Q: The target is a DUF222 domain-containing protein from Brachybacterium: MEFPDIMEAFLLDPTPETRRPLRAAILGDRTFDPRIALREQLGEAPSPQAVLGTIGARMPGLFLSPQAHGLLARAHQALGQESDAERERKLSLLALHEIEDSGTGTVDSPLEVLRVQDEYDHLQATRRRSTAQRLHRTDEGEVDVHTLEDGTELWFCLLWRSPAFV

The starting design is a 77-residue minibinder: MSYADLFSEEDRRAIIRIHGMGLDGLVEKIEEFAEEHGLSSEEVKKLAGYVLYERPESSAEEISEEILRRLSEEVFG

Predicted starting complex, target first:
Amino acid sequence: MEFPDIMEAFLLDPTPETRRPLRAAILGDRTFDPRIALREQLGEAPSPQAVLGTIGARMPGLFLSPQAHGLLARAHQALGQESDAERERKLSLLALHEIEDSGTGTVDSPLEVLRVQDEYDHLQATRRRSTAQRLHRTDEGEVDVHTLEDGTELWFCLLWRSPAFV
Amino acid sequence: MSYADLFSEEDRRAIIRIHGMGLDGLVEKIEEFAEEHGLSSEEVKKLAGYVLYERPESSAEEISEEILRRLSEEVFG
């Protein structure tokens, strides 16, 4: 199945069954970078055109990045391209939902992420603050464990280091 | 009711065209062009990425032609 067909199936019915092939395709794509640091690459006060170009060059690898779609939405809005901006806002919400729907954030059901930034996108969207973080390795993969301000823990499975979860 | 309801058929077509086509095969040409002319590969890739968003309804071939046209103008214009 080609990447456009996988993406279409997901958009028509975003479920675990359609998400799994999409995540696998993203992980295997040459544009995928689990340590992407878009804010660093863009610098301070990037032009809307720079945002579009920087992120566009990394698609489809960034397709399920909430931050990427949020930046695209703001760039399109700055250019007066409101229809494109709204579409990207909806994709940002979808990308956030796919993280939230992947698990409960516990040791038995960690949230599943495609890149380090996804962890922080989730924390920001849920208005939580991490005070400590540790890497935990198992036979099945690697997880990041955040200790939150309230003392509870939030567990993230690092999909690029955890093929058994894919 | 589901997240699928956020997207019209037009939205889905645009998303697939813009985000799902990729620059497959063209990325190599873009990188070769940048190397041949001593240009930053990152800056050349940014131009290519930007053209995708200027022309969301264009075919992959039309986008490729426009990218190469603009790269030529940047070097020679």

How does it sit on the target?

A: All structures and binding changes here are computed predictions, not lab measurements. On the binder's first helix, Ile15 nestles among target Leu11, Phe63, Arg87 and Leu91, while His19 rests against target Met59, Phe63 and His69 and hydrogen-bonds to Glu88. The preceding loop lies along the target helix bearing Lys90, and the third helix covers the area around target Leu52.

Q: Binder Phe7 touches target Lys90, Leu91 and Leu94, and binder Tyr50 touches target Gln49 and Leu52. Does Phe7→Ile/Tyr50→Asn make the modelled binder stickier?

A: No, it is predicted to be less sticky. Ile7 keeps only target Lys90, and Asn50 merely grazes the surface. Lost aromatic packing at either site could be responsible.

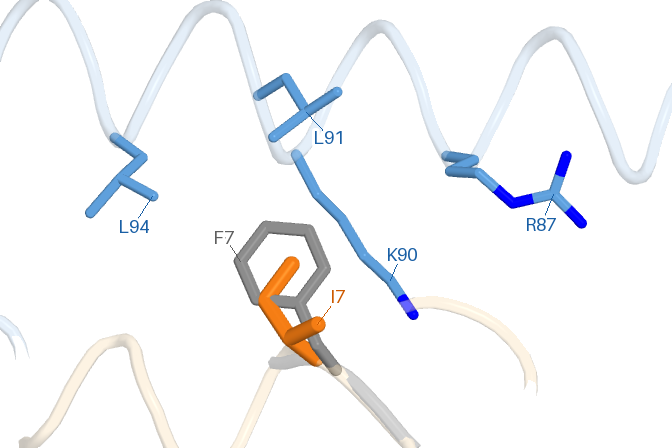
Phe7→Ile is shown near target Lys90, Leu91 and Leu94, with the old side chain gray, the new one orange and target residues blue. Each close-up shows one of several predicted models, with close polar atoms joined by dashes; only those that persist from model to model count as bonds in the text.

Q: Does His19→Trp, at the residue bonded to target Glu88, improve predicted binding?

A: No, this candidate is expected to bind worse. Trp19 cannot be placed reliably, so crowding by its larger ring is only a guess.

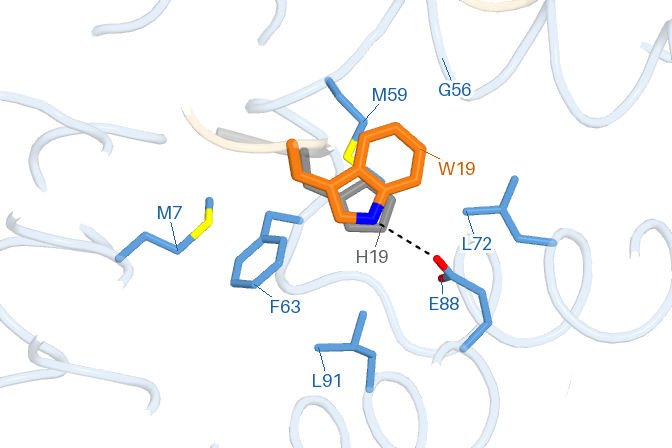
His19→Trp is shown among target Met59, Phe63 and Glu88.

Q: Binder Lys45 only brushes target Gly53 and Ala57. How would Lys45→Arg change engagement?

A: Predicted engagement is about unchanged, so the start remains the incumbent. Arg45 sits near target Arg30, another positive charge. Elsewhere, binder Val27 meets that arginine and binder Tyr53 hydrogen-bonds to target Gln81, perhaps offsetting any repulsion.

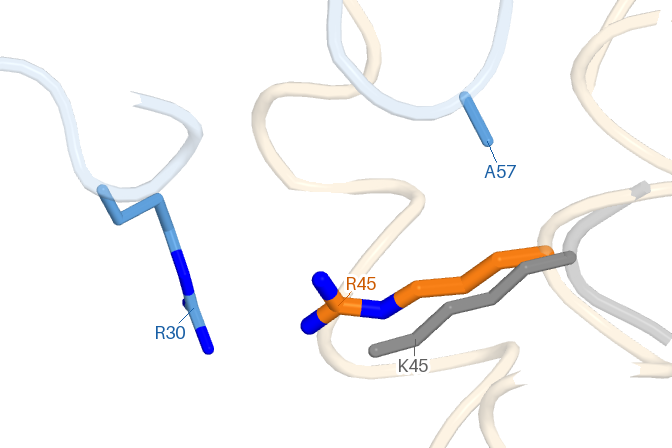
Lys45→Arg is shown near target Arg30 and Ala57.

Q: Binder Ala4 touches target Pro14, and His19 occupies its site beside target Glu88. True or false: Ala4→Phe/His19→Phe is predicted to bind less tightly than the incumbent.

A: True, it binds less tightly in the prediction. Neither new ring has a dependable position. Phenylalanine cannot supply histidine's hydrogen bond, though either mutation could contribute.

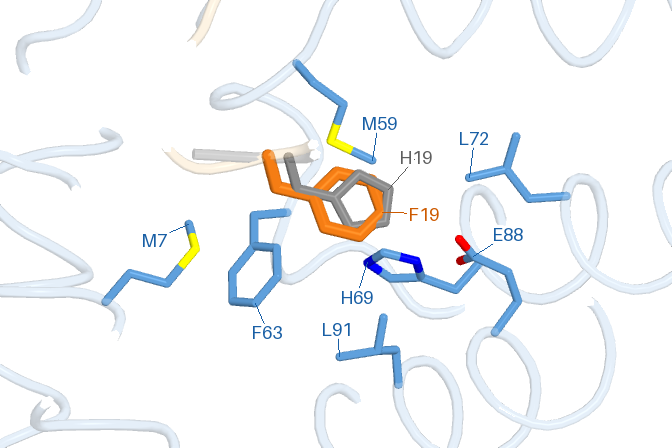
His19→Phe is shown among target Met59, Phe63, His69 and Glu88.

Q: Binder Lys46 rests on target Gly53, and binder Tyr53 on target Leu52, Gly56 and Leu72. Does Lys46→Val/Tyr53→His make the modelled binder stickier?

A: Yes, it is predicted to be stickier and becomes the incumbent. Val46 still covers target Gly53, while His53 keeps both leucines and hydrogen-bonds to target His76. That bond may help, as may valine's compact nonpolar surface. Distant contacts also shift, and binder Asp11 loses its salt bridge to target Lys90.

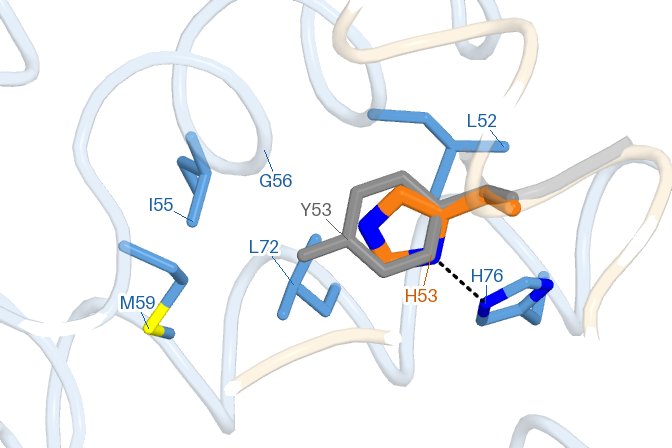
Tyr53→His is shown near target Leu52, Leu72 and His76.

Q: Binder Ala14 touches target Arg87, while binder Glu28 has no lasting contact. Does Ala14→Leu/Glu28→Phe improve predicted binding?

A: Yes, computed binding goes up, and both mutations carry forward. Leu14 lies against the same arginine, possibly covering more of its hydrocarbon stem. Phe28 stays off the interface, but the pair's effects cannot be separated.

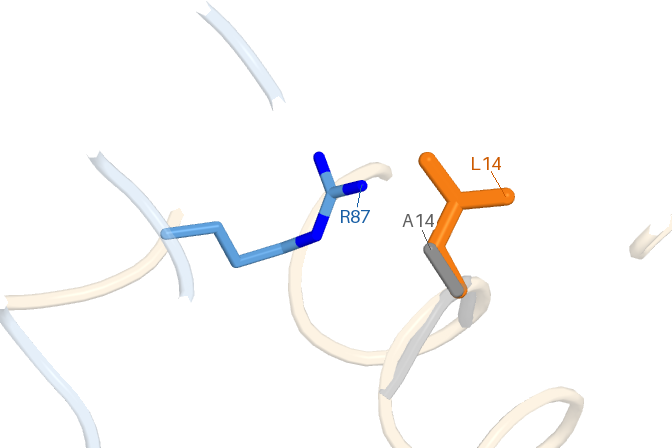
Ala14→Leu is shown beside target Arg87.

Q: Binder Ile15 sits among target Leu11, Phe63, Arg87 and Leu91, and binder Val46 on target Gly53. How would Ile15→Trp/Val46→Leu change engagement?

A: It greatly weakens predicted engagement. The placement of both residues is uncertain. Tryptophan may be too bulky for the space isoleucine fills, although Leu46 could share the blame.

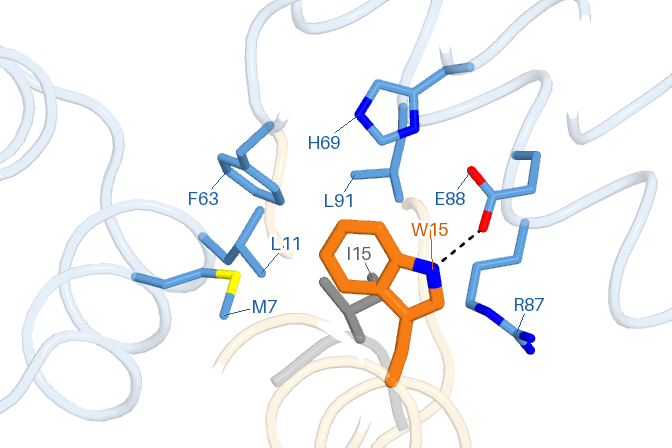
Ile15→Trp is shown among target Leu11, Phe63, Arg87 and Leu91.

Q: Binder Leu23, in a loop, touches target Ala57. True or false: Leu23→Val is predicted to bind less tightly than the incumbent.

A: False; it is expected to bind more tightly, and Val23 is kept. It still touches target Ala57, and the bond from binder His53 to target His76 registers anew. The shorter side chain may let the neighbouring surfaces settle together.

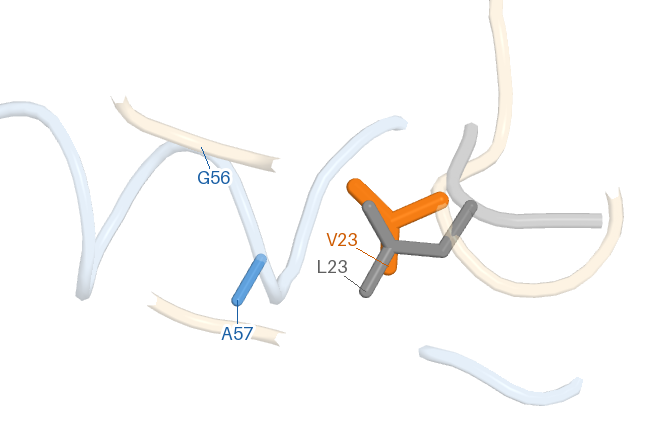
Leu23→Val is shown beside target Gly56 and Ala57.

Q: Binder Tyr3 touches target Leu94 and His97, and binder His53 meets target Leu52, Leu72 and His76. Does Tyr3→Leu/His53→Trp make the modelled binder stickier?

A: No, it is predicted to be far less sticky. Leu3 keeps its neighbours and adds target Pro14. Trp53 reaches target Glu88 and hydrogen-bonds to the Leu52 backbone instead of His76. Losing the His76 bond may matter, but the contacts do not readily explain so large a drop.

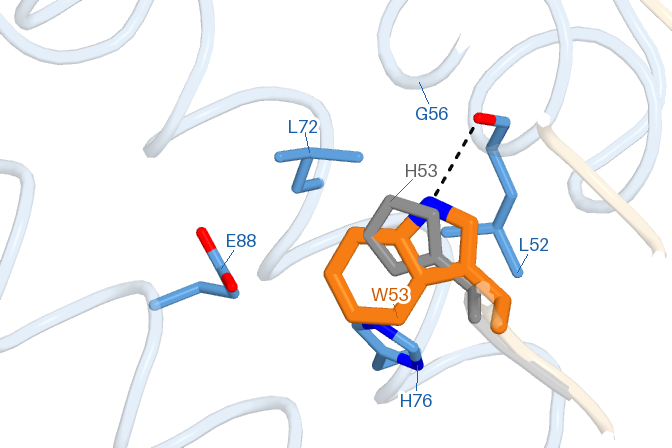
His53→Trp is shown near target Leu52, Leu72, His76 and Glu88.

Q: Binder Gly20 skims target Pro4 and Met7, and binder His53 bonds to target His76. Does Gly20→Ser/His53→Tyr improve predicted binding?

A: No, computed binding is worse. Ser20 presses against target Pro4 and Met7, while Tyr53 regains target Gly56 but lacks the His76 bond. That fits a preference for histidine here, without ruling out a cost from serine.

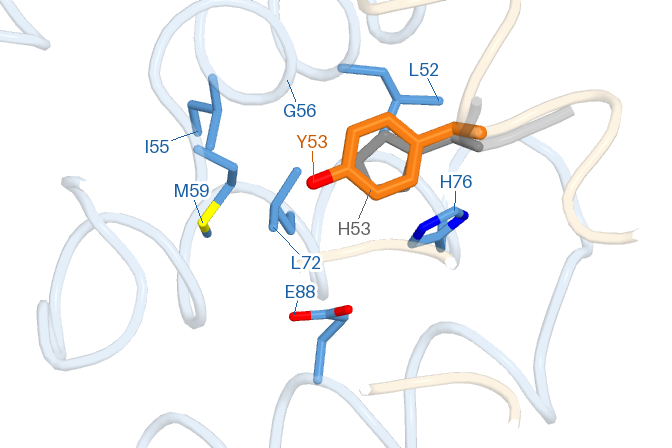
His53→Tyr is shown near target Leu52, Gly56, Leu72 and His76.

Q: Binder Leu6 touches target Lys90 and bonds to it through its own backbone. Binder Phe7 now meets target Leu11, Arg87, Lys90 and Leu91. How would Leu6→Lys/Phe7→Leu change engagement?

A: It weakens predicted engagement. Lys6 preserves the backbone bond, but Leu7 reaches only target Lys90. Losing the ring's breadth probably costs packing, and placing two lysines together may add repulsion.

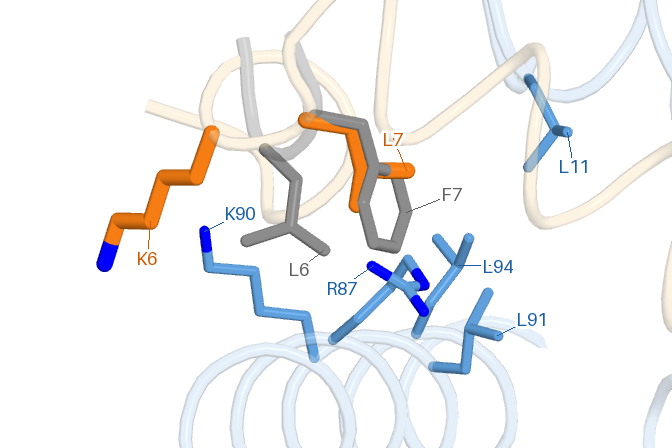
Leu6→Lys/Phe7→Leu is shown near target Leu11, Arg87, Lys90 and Leu91.

Q: Binder His19 still touches target Met59, Phe63 and His69 and bonds to Glu88. True or false: His19→Phe alone is predicted to bind less tightly than the incumbent.

A: True, and the predicted loss is large. Phe19 adds contacts with target Met7 and Leu72, yet the Glu88 hydrogen bond disappears, as does the one from binder His53 to target His76. Extra nonpolar contact apparently cannot make up for depriving the glutamate of its partner.

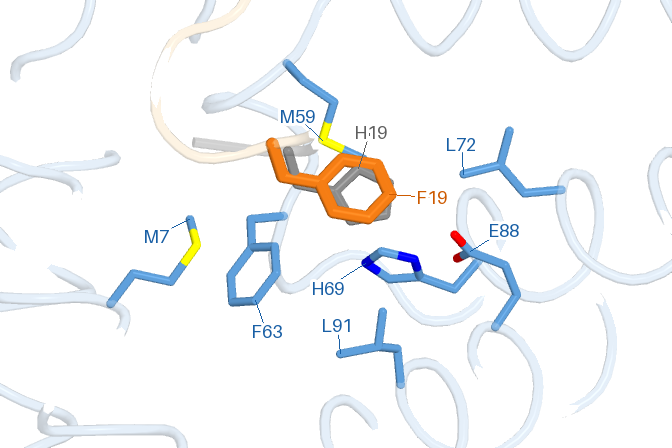
His19→Phe is shown among target Met7, Met59, Phe63, Leu72 and Glu88.

Q: With binder Tyr3 against target Leu94 and His97, and binder Leu6 against target Lys90, does Tyr3→Arg/Leu6→Lys make the modelled binder stickier?

A: No, this candidate is predicted to be less sticky. Arg3 makes no persistent contact, Lys6 loses the backbone bond, and binder Phe7 leaves target Arg87. Positive side chains seem poorly suited to this stretch of leucines and basic residues.

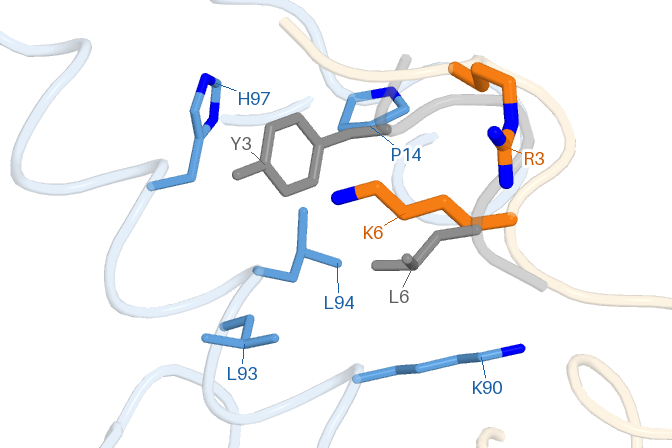
Tyr3→Arg/Leu6→Lys is shown near target Lys90, Leu94 and His97.

Q: Binder Gly25 and Phe28, in the second helix, have no consistent target contact. Does Gly25→Pro/Phe28→Glu improve predicted binding?

A: Yes, computed binding goes up, making this the incumbent. Neither new residue engages the target, though binder Met21 now rests on target Pro4. The effect is presumably indirect: proline may stiffen the start of the helix, and the restored glutamate may suit an exposed position.

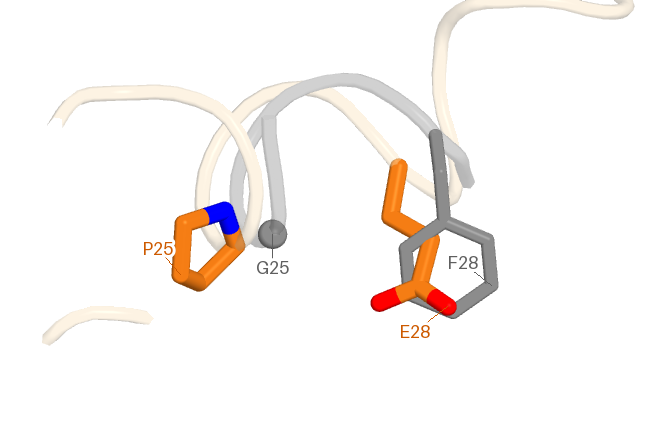
Gly25→Pro/Phe28→Glu is shown with no target residue close enough to draw.

Q: Binder Ile18 grazes target Arg87, and binder Met21 touches target Pro4. How would Ile18→Phe/Met21→Gln change engagement?

A: It sharply weakens predicted engagement. Phe18 only brushes target Met59, Asp84 and Arg87, and Gln21 trades target Pro4 for glancing contact with Met59 and Pro60. Binder His53 also loses target Leu72, suggesting that the pair disturbs the wider fit.

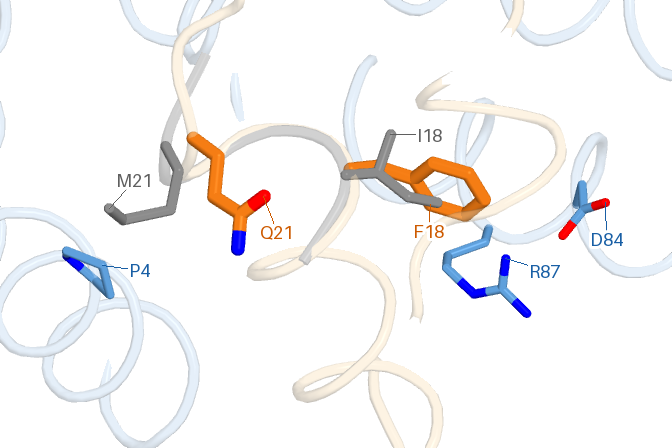
Ile18→Phe/Met21→Gln is shown near target Pro4, Asp84 and Arg87.

Q: Which candidate ranks best overall?

A: The one carrying Ala14→Leu/Leu23→Val/Gly25→Pro/Lys46→Val/Tyr53→His, which has a confidently modelled interface and is predicted to bind far better than the start: MSYADLFSEEDRRLIIRIHGMGVDPLVEKIEEFAEEHGLSSEEVKVLAGYVLHERPESSAEEISEEILRRLSEEVFG

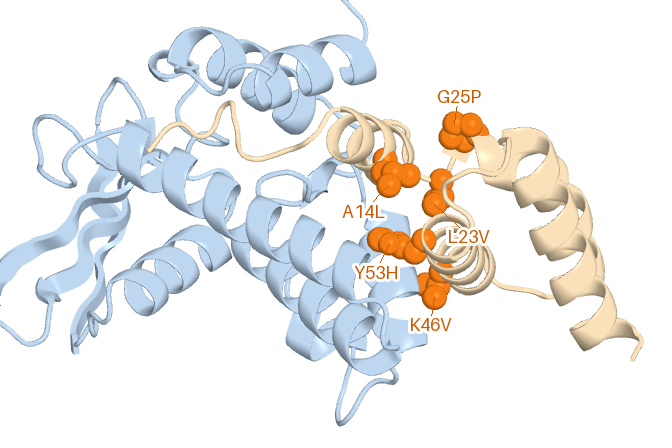
The final complex is shown with the target pale blue, the binder pale orange and side chains that differ from the start as orange spheres.

Q: What does this target want from a binder?

A: The predictions favor nonpolar packing around well-placed hydrogen bonds. The clearest case is binder His19, paired with target Glu88. Binder His53, paired with target His76, also looks preferred, though it never changes alone. Compact valine is favored over leucine at binder position 23.

Paired mutations lend weaker support to the binder's aromatic Tyr3, Phe7 and Tyr50, aliphatic Leu6, Leu14, Ile15 and Val46, flexible nonpolar Met21, and Pro25 outside the interface. Binder Asp11, Asp24 and Glu42 form salt bridges with target Arg87, Arg30 and Arg58, respectively, although no candidate tests them.

The predictions argue against phenylalanine or tryptophan at binder position 19 and, more tentatively, against large rings at 15, 18 and 53, smaller side chains at 7, and positive charges at 3 and 6. Touching more of the target does not by itself improve predicted binding.